Interface edits to a nanobody directed at a cupin type-2 domain-containing protein

The target, a cupin type-2 domain-containing protein, had the sequence: MFVYNREIPLDDLGGGVQRKILAYSENIMSVEVHFEKGAIGSLHSHPHEQLTYVLSGSFEFTIGDETKIVNAGDVLYKQPNVMHGCVCLEKGVLLDTFTPMRKDFIK

The starting binder, a 117-residue nanobody (VHH), had the sequence: QLQLVESGGGLVQAGGSMRLSCAASGSISGIPMGWHRQAPGKQRELVAAIATTSAAYDDSVKGRFTISRDNTKNTVYLQMNSLKVEDTAVYYCARGRPRYPYGALYWGQGTQVTVSS

This is the structural model for those sequences.
């Protein structure tokens, strides 16, 4: 399966956040999330294991009890059910990978 | 039910200062918060956002406005200095919604800020 990023339109989620669902199966999902400067990733949790690769920009992330600034090239690991949230400090893009897939995104 | 109540708006002369407050009905500790504004005939735009310690500012207000938080009072502040007529808008406090991690925000009712020349 080949997925060509430039062919996928951005889905406007509001509040300065847009999303592209890239490739997925039942067991894995790849998603881009685009943030305007100052846009908020609400504090939340989910059972899915998650990696977040910072493709561009800068973010302050909170994961559990830890808060760090992350920049392009940095990777975050979010264990199942950990509380996490962020603020975009400089306009940027996150690549989120979930195991298993986020079925709630396909509705 | 989460409520956000903005206060501190009003009429101010250009070059003046004003402090807005946003009282939340529940804990804001560890929760990203923000201020947005909407001028007449314009779309609502980001002014400032604050995470745990770091803040982001729209370029038009950077150096003049300061966002801060007092988690013990569940309150977010916007200190506005060197106000310009262009800063005239309704100012809204914002918080991310727990069920929708992106895009969806809780908003307050807003407070009017009017800057006269």
């Amino acid at each position: 399966m080949f997925v060509y990023n430039r062919e996928i339109p951005l889905d406007d989620l509001g509040g300065g956040v847009q999303r592209k669902i890239l490739a997925y199966s039942e067991n894995i999902m790849s998603v881009e999330v685009h943030f305007e400067k100052g846009a908020i990733g609400s504090l939340h949790s989910h059972p899915h294991e998650q990696l977040t690769y910072v493709l561009s920009g800068s973010f302050e992330f909170t994961i559990g009890d830890e808060t760090k600034i992350v920049n392009a090239g940095d990777v975050l690991y979010k264990q199942p059910n950990v509380m996490h949230g962020c603020v975009c400090l400089e306009k940027g893009v996150l690549l989120d990978t979930f195991t298993p897939m986020r079925k709630d995104f396909i509705k | 039910q989460l409520q956000l109540v903005e206060s501190g708006g009003g009429l101010v002369q250009a070059g003046g200062s004003m402090r807005l407050s946003c009282a939340a009905s529940g804990s804001i500790s560890g929760i990203p918060m923000g201020w947005h504004r909407q001028a007449p005939g314009k779309q609502r735009e980001l002014v400032a956002a604050i995470a745990t310690t770091s803040a982001a500012y729209d370029d038009s207000v950077k150096g003049r406005f300061t966002i801060s938080r007092d988690n013990t009072k569940n309150t977010v502040y916007l200190q506005m200095n060197s106000l310009k007529v262009e800063d005239t808008a309704v100012y809204y406090c914002a918080r991310g919604r727990p069920r929708y991690p992106y895009g969806a925000l809780y908003w307050g009712q807003g407070t009017q800020v009017t800057v006269s020349s």

The site lay across several strands and loops of the target. The binder's CDR2 met target E60, V87 and L89, its CDR1 rested on I40 and V87, and its framework faced K37 and G38. CDR3 ran along the target loop carrying S42 and H44 and reached a hydrophobic patch formed by L13, V17, V33 and F35. Residues were numbered sequentially along each chain, without an antibody numbering scheme.

Nothing was assayed, and all structures and effects on binding were model predictions. Each round edited the best binder so far, called the template, and was compared with it.

Round 1 combined A55M in CDR2 with Y102F in CDR3. Binder A55 had grazed target L89, while binder Y102 had packed against target L13, V17, V33, F35 and G41. The variant was predicted to be a far weaker binder than the template and was dropped. It gave no reliable pose, so the cost could have come from the lost tyrosine hydroxyl, the bulk of methionine, or both.

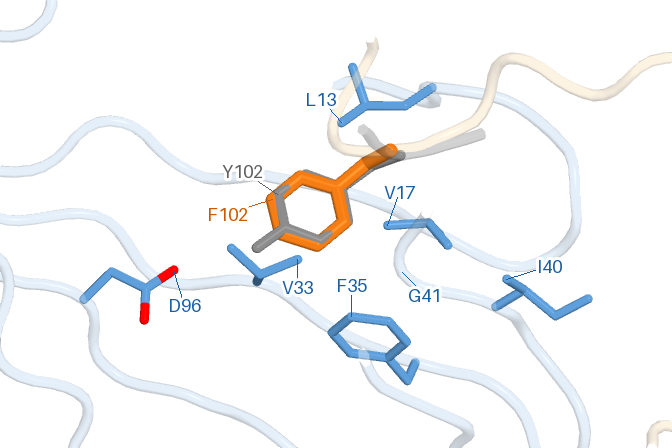
Y102F beside target L13, V17, V33 and F35, with the old side chain in gray, the new one in orange and target residues in blue. Each close-up shows one of several predicted models, with close polar atoms joined by dashes; some don't hold up in repeat predictions, and the text doesn't count them.

Round 2 paired P32A in CDR1 with P101D in CDR3. Binder P32 had rested on target I40 and V87, and binder P101 had lain against target H44 while sharing a main-chain hydrogen bond with S42. Predicted affinity stayed about level with the template, which was retained. The alanine packed only on I40, and binder Y102 lost its packing on target G41. The aspartate kept the proline's contacts and added a hydrogen bond to H44 and a salt bridge to target R102, although it approached the like charge of target D104. Polar gains may have been offset by lost packing.

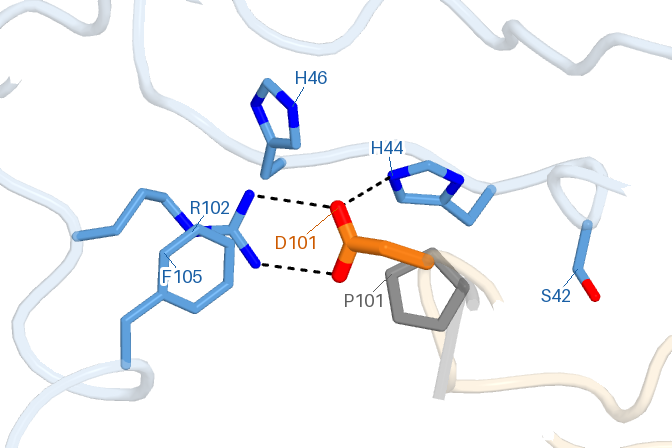
P101D with target S42, H44, H46, R102 and F105.

Round 3 introduced Y57P in CDR2, where the tyrosine had only brushed target K37. In silico, the edit looked like a downgrade, and it was not kept. No dependable complex was obtained. Proline lacks an amide hydrogen and restricts the backbone, so it may have distorted the end of CDR2.

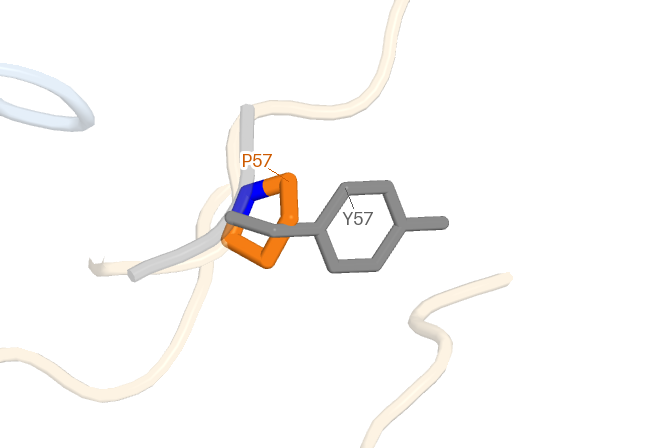
Y57P, with no target residue near enough to be drawn.

Round 4 made A51G in CDR2 and P101S in CDR3. Binder A51 had packed against target E60 and V87, and binder P101 had engaged target S42 and H44. By the model's estimate, the pair probably improved binding, and it entered the template. The glycine only skimmed E60 and V87, and the serine only skimmed S42, so the contacts did not explain the gain. Greater backbone freedom in either loop may have helped.

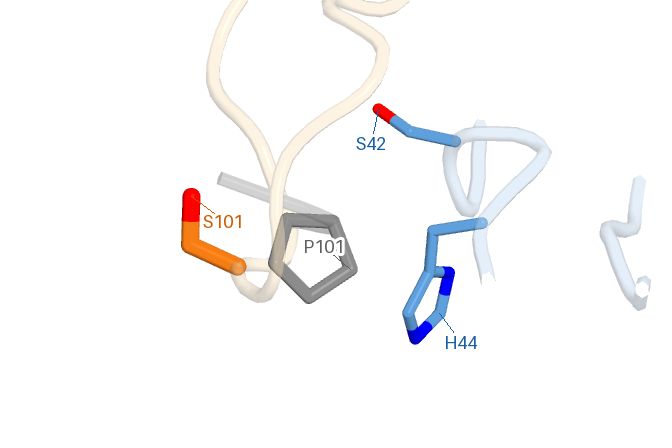
P101S next to target S42 and H44.

Round 5 tested P32W in CDR1 with T52Y in CDR2. The proline had sat on target I40 and V87, and the threonine had made a backbone hydrogen bond with target E60 and leaned on T67. The variant's modelled grip on the target loosened greatly, and the template stood. The binder could not be placed with confidence. Either aromatic ring may have been too large for a position already close against the target's strands.

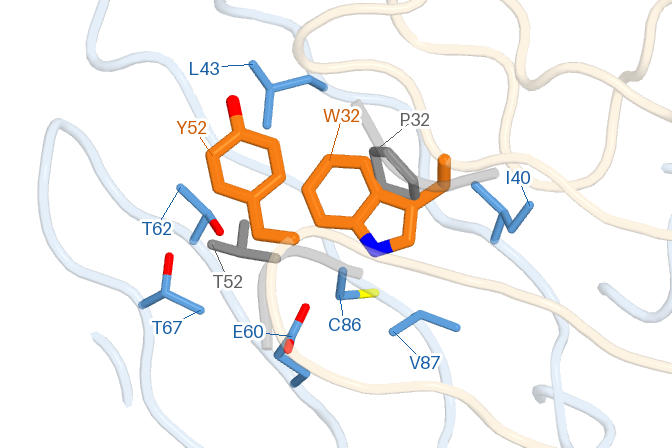
P32W and T52Y among target I40, E60, T62, T67 and V87.

Round 6 joined G51Y in CDR2 to R97L in CDR3. Binder G51 had lightly touched target E60 and V87, and binder R97 had formed a backbone hydrogen bond with target S42. In the prediction, the variant seemed to bind much less strongly than the template, and it was discarded. Its pose was uncertain. Crowding of CDR2 by the tyrosine was a plausible cause, though the leucine's share could not be separated.

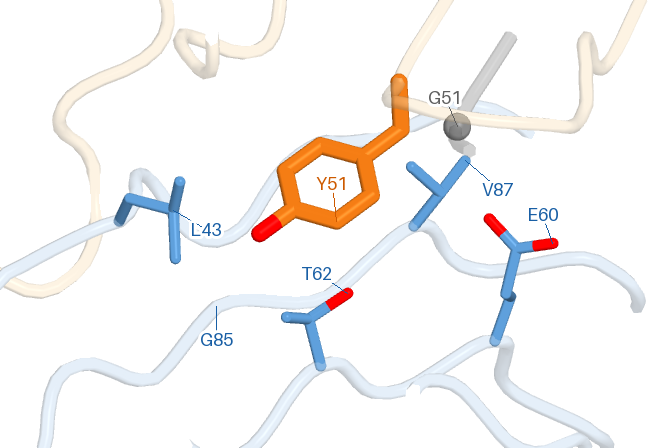
G51Y with target L43, E60, T62, G85 and V87.

Round 7 placed S101G and G103I in CDR3. The serine had been in slight contact with target S42, and the glycine with target L13, G14, G15, V17 and I40. This variant was computed to be a far weaker binder than the template and was set aside. No trustworthy pose emerged. A branched side chain may not have fitted where glycine lay along the target, and moving the loop's glycine may also have altered its shape.

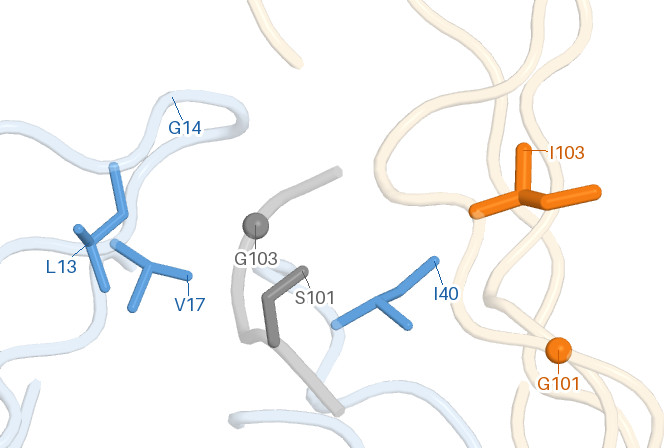
G103I and S101G laid onto the template's pose, near target L13, G14, V17 and I40.

Round 8 combined Y57F in CDR2 with G96M in CDR3. In this template binder Y57 had a backbone hydrogen bond with target K37, and binder G96 grazed target I40 and S42. Predicted affinity sank far below that of the template, and neither edit was kept. The new contacts could not be assigned. Because phenylalanine preserves the ring, the long methionine seemed the likelier disturbance, but neither edit was tested alone.

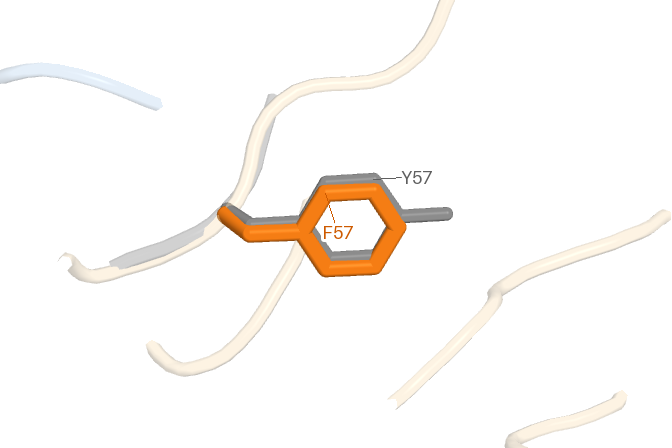
Y57F laid onto the template's pose, with no target residue close enough to be shown.

Round 9 made P98Y and S101D in CDR3, where the proline had just reached target L43 and the serine target S42. In silico the pair looked like a wash, and the template was unchanged. The tyrosine made only glancing contact with target L43 and M83. The aspartate again formed hydrogen bonds with target S42 and H44 and a salt bridge with R102, close to D104. Repulsion from D104, or a cost of replacing the proline, may have cancelled these additions.

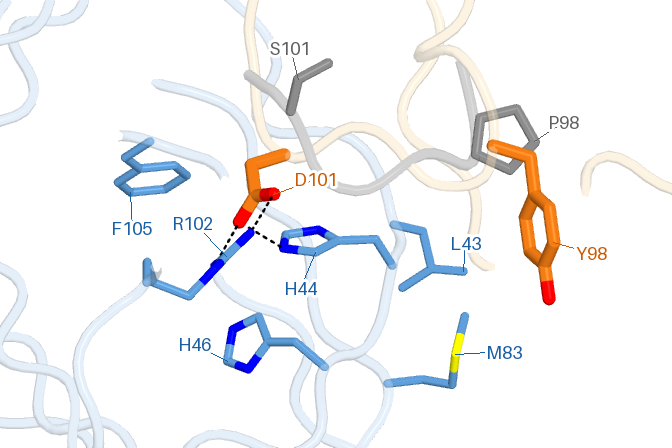
S101D and P98Y with target L43, H44, M83, R102 and F105.

Round 10 introduced G34R in CDR1 and G51R in CDR2. The first glycine had brushed target I40, and the second target E60 and V87. According to the model, the edits probably impaired binding severely, and both were dropped. No credible pose was found. Although the acidic E60 was nearby, there was probably too little room for arginine at one or both positions.

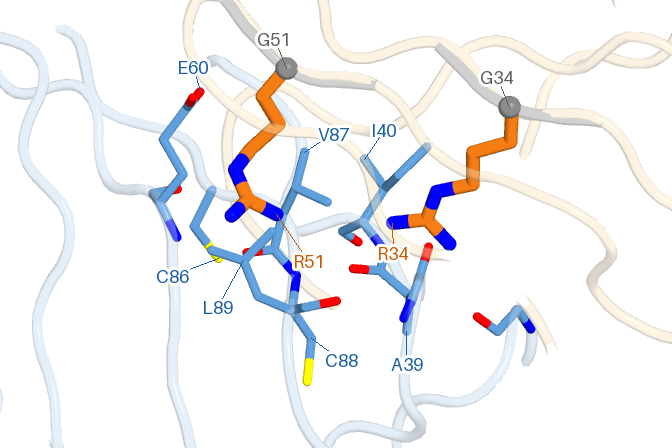
G51R and G34R laid onto the template's pose, among target residues including I40, E60, C86 and V87.

Round 11 tested R97T with G103V in CDR3. The arginine had held a backbone hydrogen bond with target S42, and the glycine had skimmed target L13, G14, G15, V17 and I40. The predicted grip loosened, and the template was retained. The threonine merely grazed target S42 and L43, while the valine packed against L13 and V17. Binder Y102 lost its packing on target V17 and F35, gaining contact with F105 and a main-chain bond with S42, and binder Y57 lost its bond with target K37. The valine may have displaced Y102 from part of the hydrophobic patch.

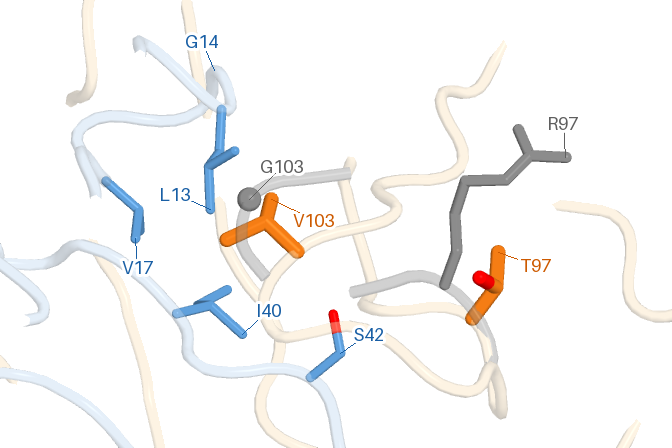
G103V and R97T beside target L13, G14, V17, I40 and S42.

Round 12 paired G30N in CDR1 with R97D in CDR3. Binder G30 had lightly touched target L43, and binder R97 had its backbone bond with target S42. In the model, the variant seemed to bind more strongly than the template, and both edits were carried forward. The new residues made the same contacts as the old, leaving the gain unexplained. The charge reversal may have suited the local electrostatics or the shape of CDR3, but the asparagine could also have contributed.

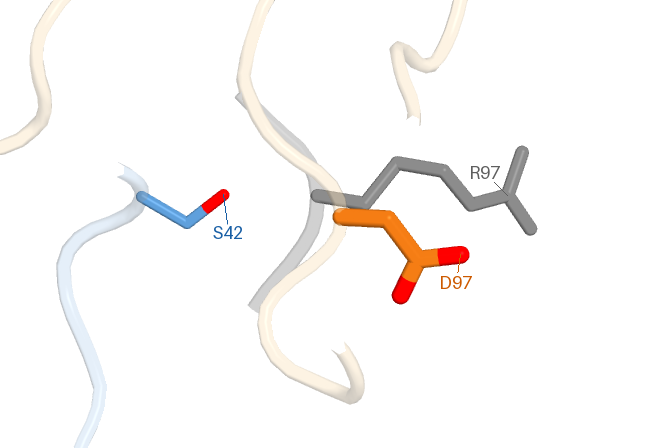
R97D next to target S42.

Round 13 made P98E in CDR3, where the proline had skirted target S42, L43 and H44. The variant was predicted to be essentially no different from the template in binding and was not adopted. Glutamate made the same marginal contacts, which suggested that this side chain contributed little to the interface.

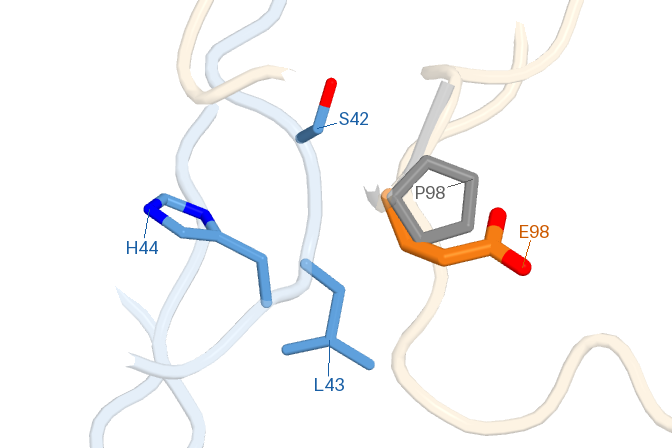
P98E with target S42, L43 and H44.

Round 14 placed S54H and A56Y in CDR2. The serine had formed backbone and side-chain hydrogen bonds with target E60 and packed against E60 and L89, and the alanine had also rested on L89. Computed affinity fell far below that of the template, and the variant was discarded. It had no reliable pose. The larger rings may have disrupted the bonds around E60 or collided with L89.

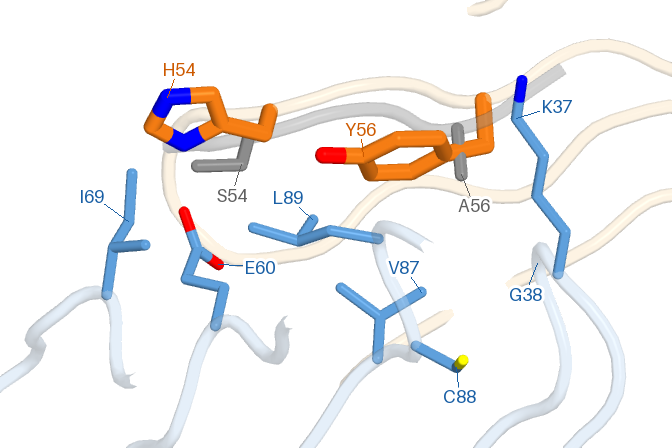
S54H and A56Y near target K37, E60, V87 and L89.

Round 15 combined A56V in CDR2 with G96N in CDR3. Binder A56 had packed against target L89, and binder G96 had grazed target I40 and S42. In silico this looked like a downgrade, and the template stood. The valine packed on target K37 as well as L89, and the asparagine pressed against S42. The added contact brought no benefit, perhaps because the extra volume strained a close fit.

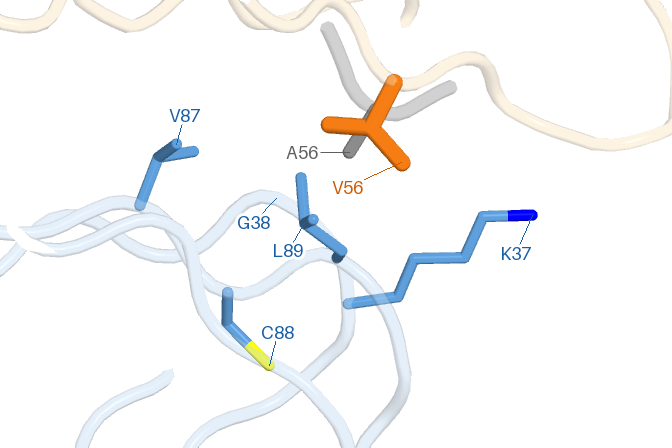
A56V with target K37, G38, V87, C88 and L89.

Round 16 tested S101D alone in CDR3. In this template the serine had shared a main-chain hydrogen bond with target S42 and had also hydrogen-bonded to target H44 and R102. By the prediction, the edit probably improved binding, and it was kept. The aspartate preserved the bonds to S42 and H44, packed against H44 and target F105, and formed a salt bridge with R102, while binder Y102 gained packing on target R19. The charge pair plausibly outweighed the nearness of target D104. In rounds 2 and 9, its benefit may have been masked by the accompanying edits, or it may have required the changes made in round 12.

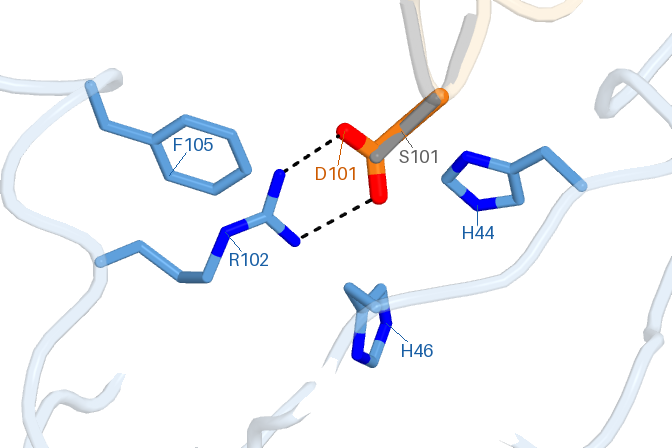
S101D among target H44, H46, R102 and F105.

The best design carried G30N, A51G, R97D and P101D relative to the start, was predicted to bind far better, and had a confidently modelled interface. Its sequence was: QLQLVESGGGLVQAGGSMRLSCAASGSISNIPMGWHRQAPGKQRELVAAIGTTSAAYDDSVKGRFTISRDNTKNTVYLQMNSLKVEDTAVYYCARGDPRYDYGALYWGQGTQVTVSS

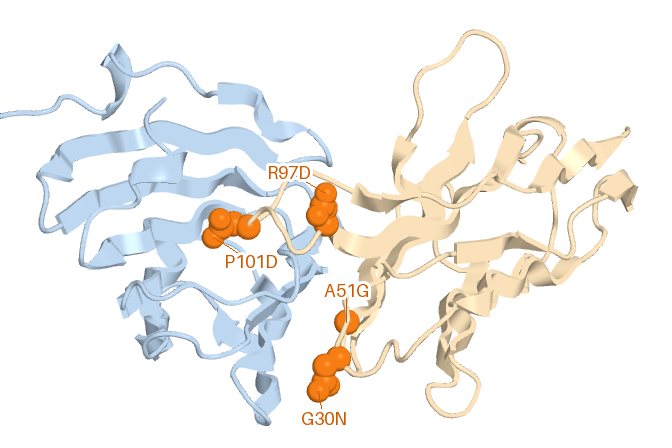
The whole final complex, with the target in pale blue, the binder in pale orange and side chains that differ from the start as orange spheres.

Overall, the predictions favored a binder with two polar anchors flanked by hydrophobic packing. In CDR2, the small hydroxyl-bearing T52, T53 and S54 formed hydrogen bonds around target E60. In CDR3, an aspartate at 101 engaged target S42, H44 and R102, supported by backbone bonds between binder D97 and Y100 and target S42. Binder Y102 covered target L13, V17, R19 and V33, binder P32 sat on target I40 and C86, and framework D59 paired with target K37.

The predictions also favored keeping the binder small where it lay close to the target, with glycine at 34, 51, 96 and 103 and alanine at 55 and 56. Every variant that enlarged one of these fared worse, as did those with bulky rings at 32, 52 or 54, although all were paired edits and no single position could be blamed. Proline at 57 was disfavored on its own, whereas position 98 accepted quite different side chains with little predicted effect.